# Minibinder variants against a DUF4442 domain-containing protein

The site on this gammaproteobacterial DUF4442 domain-containing protein posed a problem of mixed chemistry. Its helices and loops presented aliphatic and aromatic side chains among charged and polar groups, which are costly to bury without a partner.

Target sequence: MKILDLFEKLKGIPFGNRIFTFMVCMNAPYFFSIRSQITELKKNRCEVRLKKRRSVTNHIKTVHAIAMCNMAELSGGLMIEASLPRDKQWIPSGMTVEYLKKAETNLIAVSDGSEIDWNQEGTIVVPVEIKDLNDQVVFRAKINMYVKNRT

Starting binder sequence: EPDLDLDITARRDGDVEIVTARLPLGFTLRARRRGRRVRLRVFNDVGSSELRVRIDPEKYSFAAFAAKVAQVMAENIEFFADSFEAYLAAARQ

A model of the two together, with the target as the first chain:
């Protein structure tokens, strides 16, 4: 089953987003450790939300850089999985990040595939921005994904 | 889509409703409701994970909700059998 079909199927039941996130992270405890929630998944877009709490903050009580990297990888990985043609596969090969502003509130990560040609092979760049509740970009990532045909 | 023949049982133990479903690949879902509080636990021989939600029992049948979750999980259990990173390696075989 394609990951997007699963997300849509779960929308019809109570707490579908939380159940979807639970299922995606069930065998990937590192992603679940920050307790983020996947709140939108469609072609070219994945939204991940994180509530600020002590377990994800640093010594100055802002969201830890590593937690933001976790959000970005989850958002970007799910977006490419939902967007990529079924005859192609992907492997992450690197990520560059910018820490733009102190992350002092709950956070929203959004991956944006609107400029990506999904029929290409080789390395593509998946952009992710994380915004705070004041709509300010606090973090930006560019995730390198190596795309090739499935064998 | 063929119906999965899930072994789903429901029982009440005092003020707790319990739904248990046997899932493929050795997993079990057990959901417990007390009042508005619901605990969904999925486990096998190795480990378990738990999700806690609150439902309004006046608006939602707990047994129907838990059975639907079990059905969706059973239909998609191979997606959840390995870590997210390992999923791609298995899918490329």
């Amino acid at each position: 089953m394609k990951i997007l079909d699963l997300f849509e199927k779960l929308k019809g039941i109570p707490f579908g987003n939380r159940i979807f996130t639970f299922m995606v992270c069930m065998n990937a405890p590192y992603f679940f450790s920050i307790r983020s929630q996947i709140t939108e998944l469609k072609k070219n877009r994945c939204e991940v939300r994180l509530k600020k709490r002590r377990s994800v903050t640093n010594h100055i009580k802002t969201v830890h850089a590593i937690a933001m990297c976790n959000m970005a990888e989850l958002s970007g990985g799910l977006m490419i999985e939902a967007s990529l043609p079924r005859d192609k596969q992907w492997i992450p090969s690197g990520m560059t990040v910018e820490y733009l502003k102190k992350a002092e509130t709950n956070l929203i990560a959004v991956s944006d595939g609107s400029e990506i040609d999904w029929n290409q092979e080789g390395t593509i760049v998946v952009p992710v921005e994380i915004k705070d509740l004041n709509d300010q970009v606090v973090f930006r990532a560019k995730i390198n994904m190596y795309v090739k045909n499935r064998t | 889509e063929p119906d999965l023949d899930l072994d789903i049982t429901a029982r009440r133990d005092g003020d707790v409703e319990i739904v248990t479903a046997r899932l493929p690949l050795g997993f079990t879902l057990r959901a417990r409701r007390r009042g508005r509080r619901v605990r969904l636990r999925v486990f096998n021989d190795v480990g378990s994970s738990e999700l806690r939600v609150r439902i309004d029992p006046e608006k939602y049948s707990f047994a129907a909700f838990a059975a639907k979750v079990a059905q969706v999980m059973a239909e998609n259990i191979e997606f959840f059998a390995d870590s997210f990173e390992a999923y791609l390696a298995a899918a490329r075989q």

All structures and effects on binding were computed, not measured. Each mutant was made from and compared with the current lead, initially the starting design. Every mutation was in the binder.

## V53G and F84Y

Strand residue V53 lay against target F15, and helix residue F84 against target F31 and W90. The mutant ranked better and became the current lead. In a shifted pose, G53 only grazed the target, Y84 met target M26, and binder V38 and L40 reached target F15. Removing the valine may have let the sheet settle closer, though neither mutation was tested alone here.

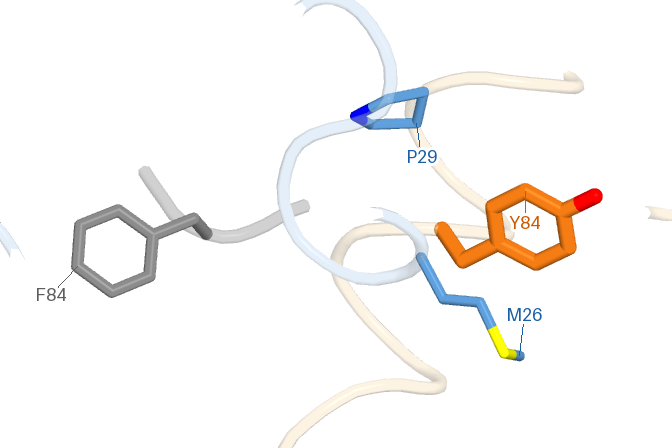
F84Y near target M26 and P29, with the old binder laid onto the new pose, the old side chain gray, the new orange and target residues blue. Throughout, dashed lines are the polar contacts of just the one model drawn; the text counts only contacts that most of the models share.

## V42I and F65Y

V42, on a strand, contacted target F22 and M26, while helical F65 nestled among target I13, P14, F15 and I19. Predicted affinity fell, and the lead stood. The pose moved: I42 lost M26, and Y65 hydrogen-bonded to the P14 backbone but left F15 and I19. The new bond apparently did not repay the lost packing.

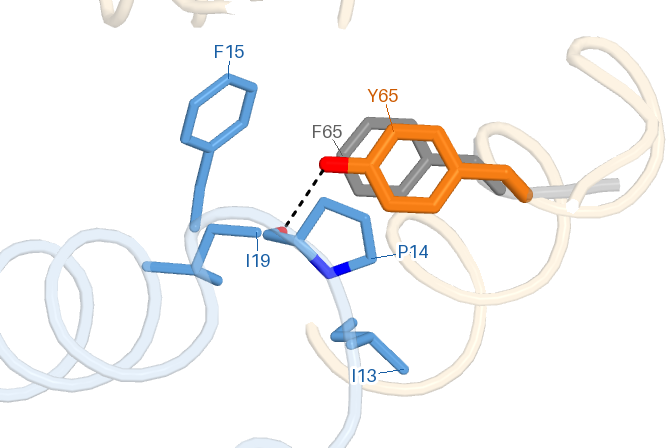
F65Y beside target I13, P14, F15 and I19.

## F65E and F79L

F65 occupied that same nonpolar patch, and F79, farther along the helix, touched target I3. This pair ranked far worse and was dropped. No reliable pose emerged, so the cost of burying a glutamate was only a plausible explanation.

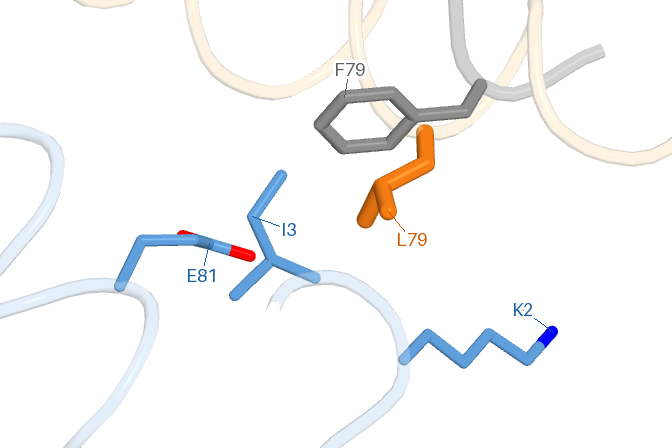
F79L near target K2, I3 and E81.

## S49A and R54M

On one strand, S49 touched target F22 and R54 skimmed target P14 and F15. The mutant was predicted to bind worse and was set aside. Both new residues kept the old contacts, leaving the loss unexplained.

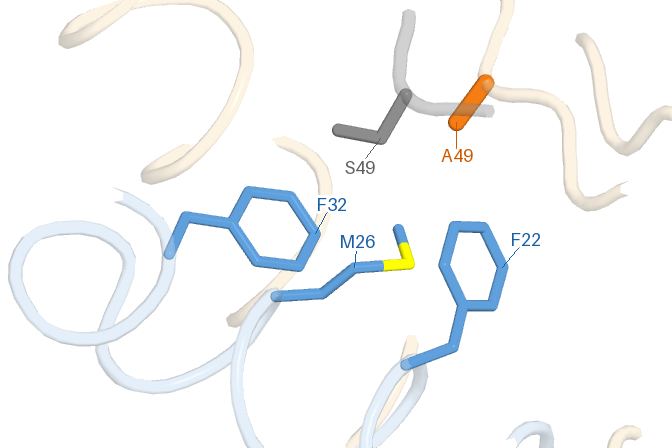
S49A with target F22, M26 and F32.

## E75L and N76F

In the helix, E75 formed a salt bridge with target K9, and N76 touched target L6. Together the mutations gave a predicted gain and were carried forward. The pose shifted, with L75 against target M1, L6 and K9, and F76 across target I3, L6, F20, M23 and V24. Broader hydrophobic burial probably outweighed the lost salt bridge.

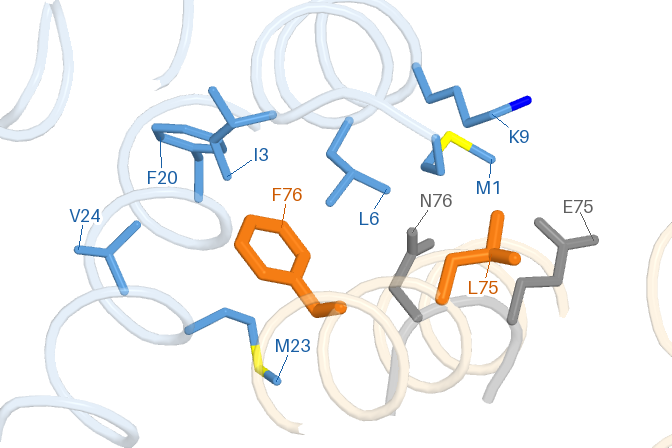
E75L and N76F among target M1, I3, L6, K9, F20, M23 and V24.

## L51P and A90I

Strand residue L51 sat among target F15, R18, I19 and F22, whereas helical A90 had no lasting contact. A large predicted loss ruled the pair out. In the altered pose, P51 retained only F22, and I90 found no partner. Proline lacks a backbone NH and likely distorted the strand as well as removing packing.

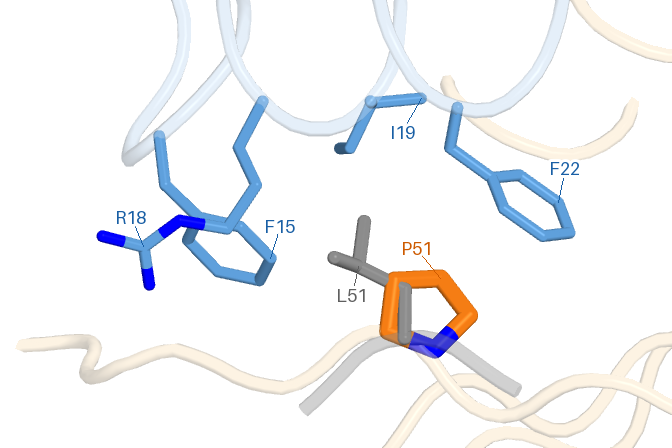
L51P facing target F15, R18, I19 and F22.

## Y84F

In the current lead, Y84 no longer made steady contact with the target. Restoring phenylalanine was predicted to boost binding, and the mutation was kept. F84 rested on target M26 and N27, and binder S83 regained a hydrogen bond to N27. Without a hydroxyl to desolvate, the ring presumably seated more easily. This also pointed to V53G as the source of the earlier gain.

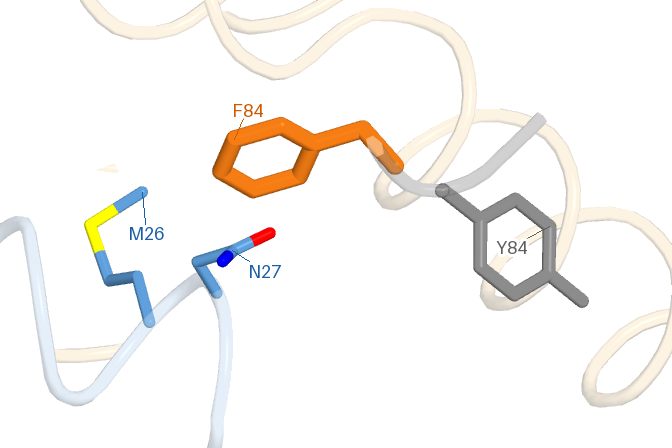
Y84F near target M26 and N27, with the old binder laid onto the new pose.

## G53N and V72L

G53 brushed target F15 and R18, and helical V72 contacted target K9, L10 and M23. The mutant ranked worse and was not retained. N53 touched F15 and hydrogen-bonded to R18, but L72 lost M23 and binder V38 left F15. Either larger side chain could have disturbed its neighbours.

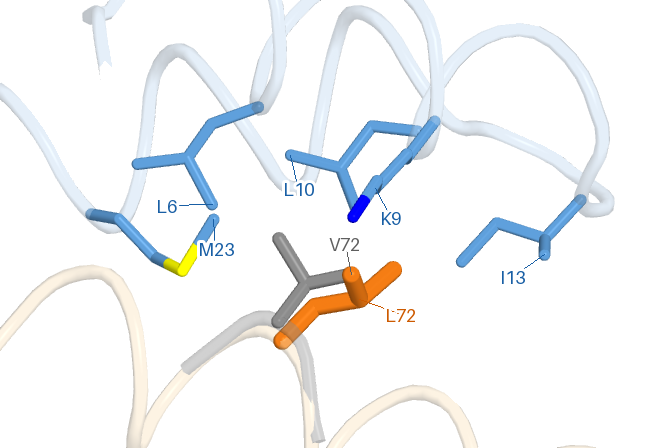
V72L amid target L6, K9, L10, I13 and M23.

## F79L and Y87R

F79 now covered target M1, K2, I3 and L6, while Y87, late in the helix, scarcely reached target P29. Predicted affinity rose, making this the current lead. L79 kept K2 and I3, and R87 lay against P29 and hydrogen-bonded to the backbone of target N27. That bond may have driven the gain, although neither mutation was isolated. Tolerance of L79 here suggested that F65E had caused the earlier loss.

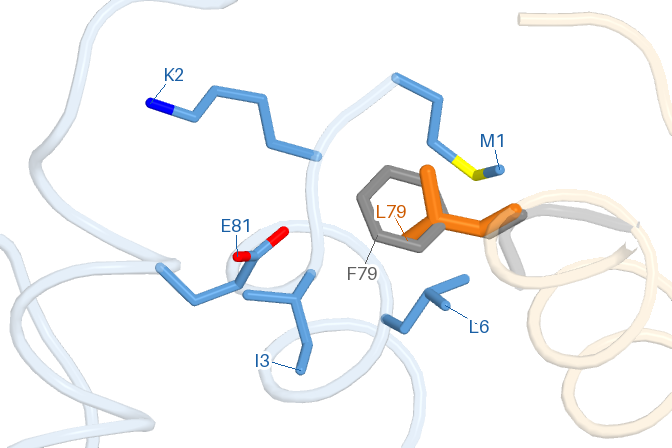
F79L beside target M1, K2, I3, L6 and E81.

## K68W and R87I

Helical K68 leaned on target K9, and R87 engaged target N27 and P29. The mutant was predicted to bind far worse and was discarded. Its pose was too uncertain to interpret, though isoleucine could not have supplied arginine's side-chain hydrogen bond.

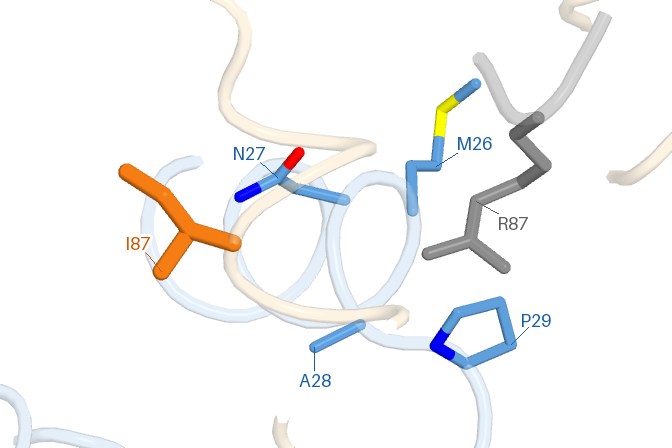
R87I near target M26, N27, A28 and P29, with the mutant laid onto the earlier design's pose.

## K68V

This mutation replaced only the lysine lying against target K9. Predicted affinity fell sharply, so K68 stayed. V68 touched target P14 in a shifted pose, binder V38 and L40 lost target F15, and L40 also lost target I19. A short, β-branched residue may have suited this helix poorly and changed how the binder sat.

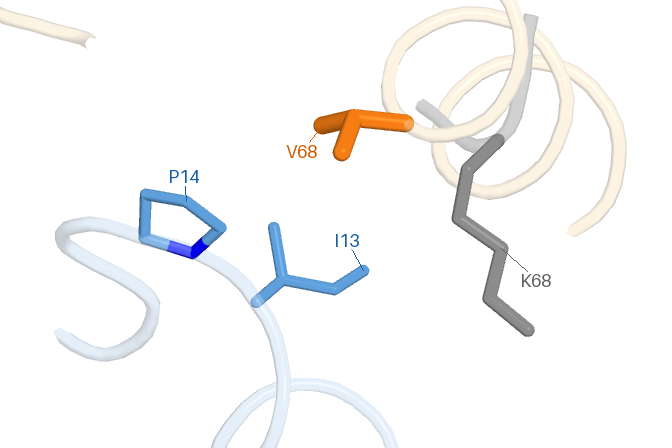
K68V near target I13 and P14, with the old binder laid onto the new pose.

## G53W and F84S

G53 lay at the fringe of target F15 and R18, and F84 covered target M26 and N27. The pair ranked far worse, leaving the lead unchanged. W53 met target F15 and I19, binder V38 and L40 lost F15, and S84 made no stable contact. Crowding at 53 and loss of the ring at 84 could both have contributed.

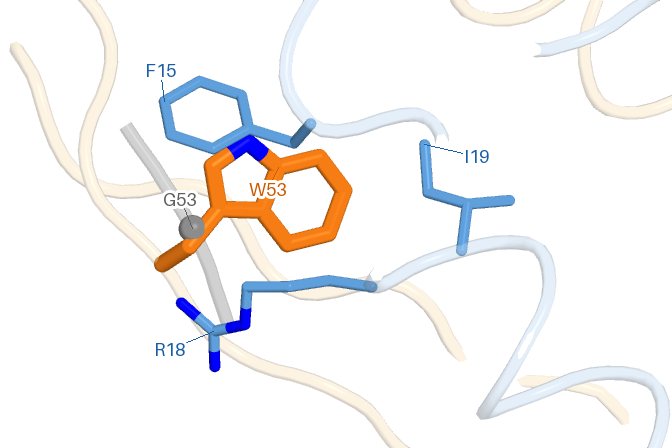
G53W with target F15, R18 and I19.

## R36N and M73F

Loop residue R36 had no regular partner on the target, while helical M73 touched target F22 and M23. The mutant ranked about level and was not adopted. N36 remained unengaged, and F73 added target M26 without evident benefit.

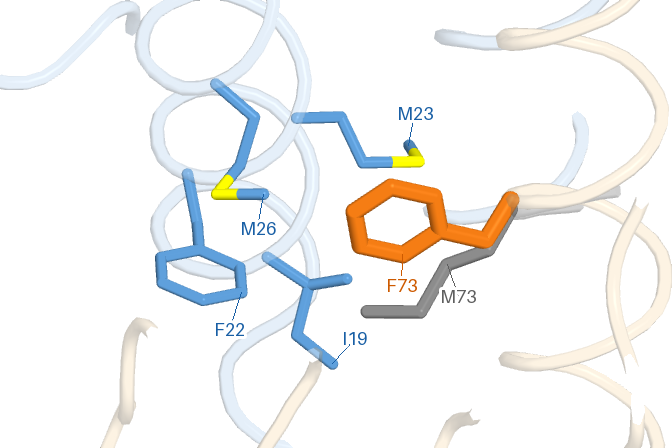
M73F beside target I19, F22, M23 and M26.

## S49A

S49 by now contacted both target F22 and M26. Alanine left predicted binding essentially unchanged, and serine was retained. A49 touched only F22, suggesting that the hydroxyl was dispensable. R54M became the likelier cause of the earlier paired loss, though the lead had since changed.

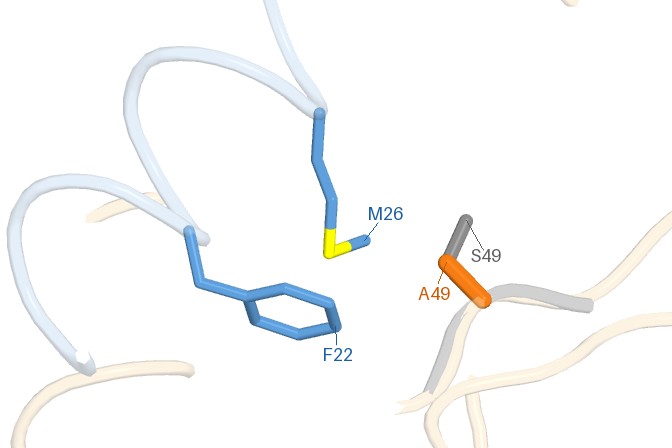
S49A next to target F22 and M26.

## S49Y and A81G

S49 bordered target F22 and M26, and helical A81 had no persistent contact. These mutations were predicted to diminish binding greatly and were dropped. Y49 additionally reached target F32 and G81 grazed target N27, but binder F27 lost M26 and binder F80 lost N27. Tyrosine may have crowded the interface, or glycine loosened the helix.

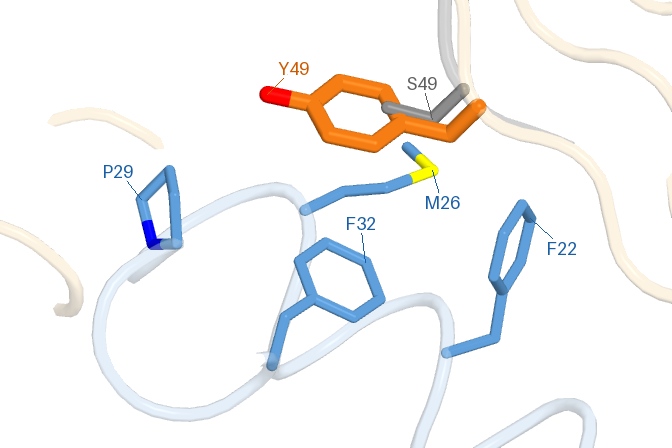
S49Y among target F22, M26, P29 and F32.

## M73F and S83G

M73 rested against target F22 and M23, and helical S83 hydrogen-bonded to target N27. Predicted affinity hardly moved, and the lead stood. F73 again added target M26, while G83 lost the hydrogen bond, which therefore seemed to matter little.

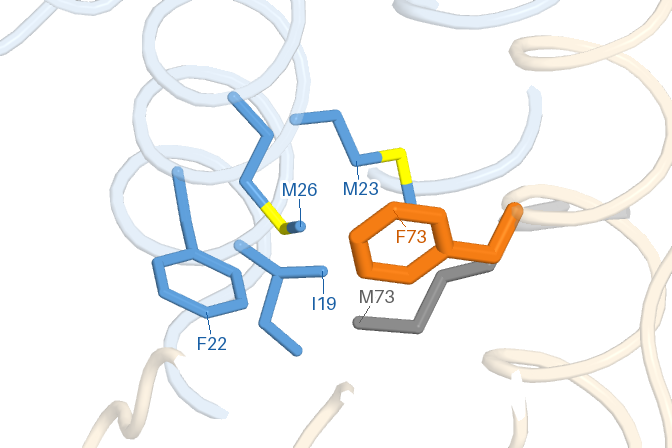
M73F with target I19, F22, M23 and M26.

## V42I and F84Y

V42 touched target F22 and M26, and F84 touched target M26 and N27. The predicted loss was large, and neither mutation was kept. I42 held its contacts, but Y84 and binder F27 lost M26, and binder R87 lost target P29. This fitted the preference for phenylalanine at 84, although isoleucine may have shared the blame.

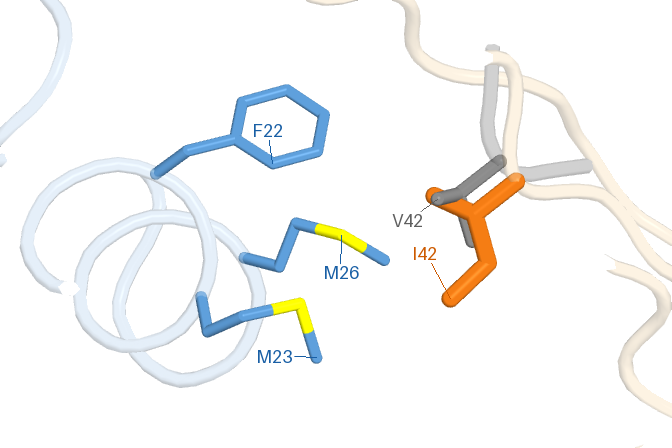
V42I near target F22, M23 and M26.

## The final design

The best design carried V53G, E75L, N76F, F79L and Y87R. It ranked far better than the start, with a confidently predicted interface.

Final sequence: EPDLDLDITARRDGDVEIVTARLPLGFTLRARRRGRRVRLRVFNDVGSSELRGRIDPEKYSFAAFAAKVAQVMALFIELFADSFEARLAAARQ

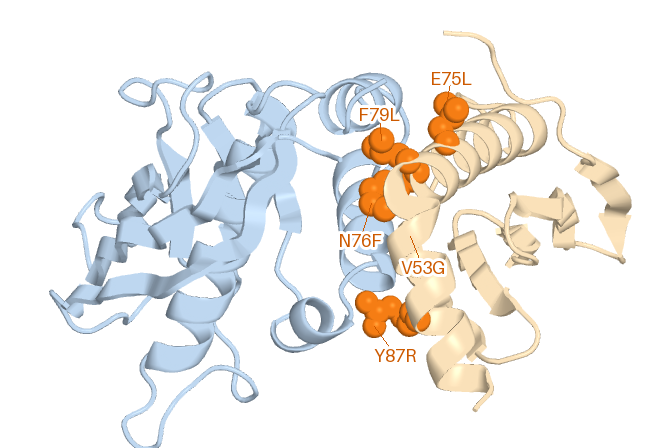
The final complex, with the target pale blue, the binder pale orange and side chains differing from the start as orange spheres.

## What the predictions favored

The predictions favored a broad hydrophobic face spanning the binder's sheet and helix. Aliphatic V38, L40 and L51 and aromatic F65 surrounded target F15, with glycine at 53 apparently leaving them room. Binder V42 covered target F22 and M26, while V72, L75, F76 and L79 lined the target's N-terminal region. Phenylalanine was preferred to tyrosine at 84, and lysine to valine at 68. Arginine at 87 supplied a hydrogen bond to the target's backbone. Alanine at 49, phenylalanine at 73 and glycine at 83 were tolerated.

The clearest mutations to avoid were K68V and F84Y. Paired mutations argued less directly against bulk at 49 or 53, proline at 51, isoleucine at 42 and polar groups at 65. New contacts often brought no predicted benefit when existing packing around target F15 or M26 was lost.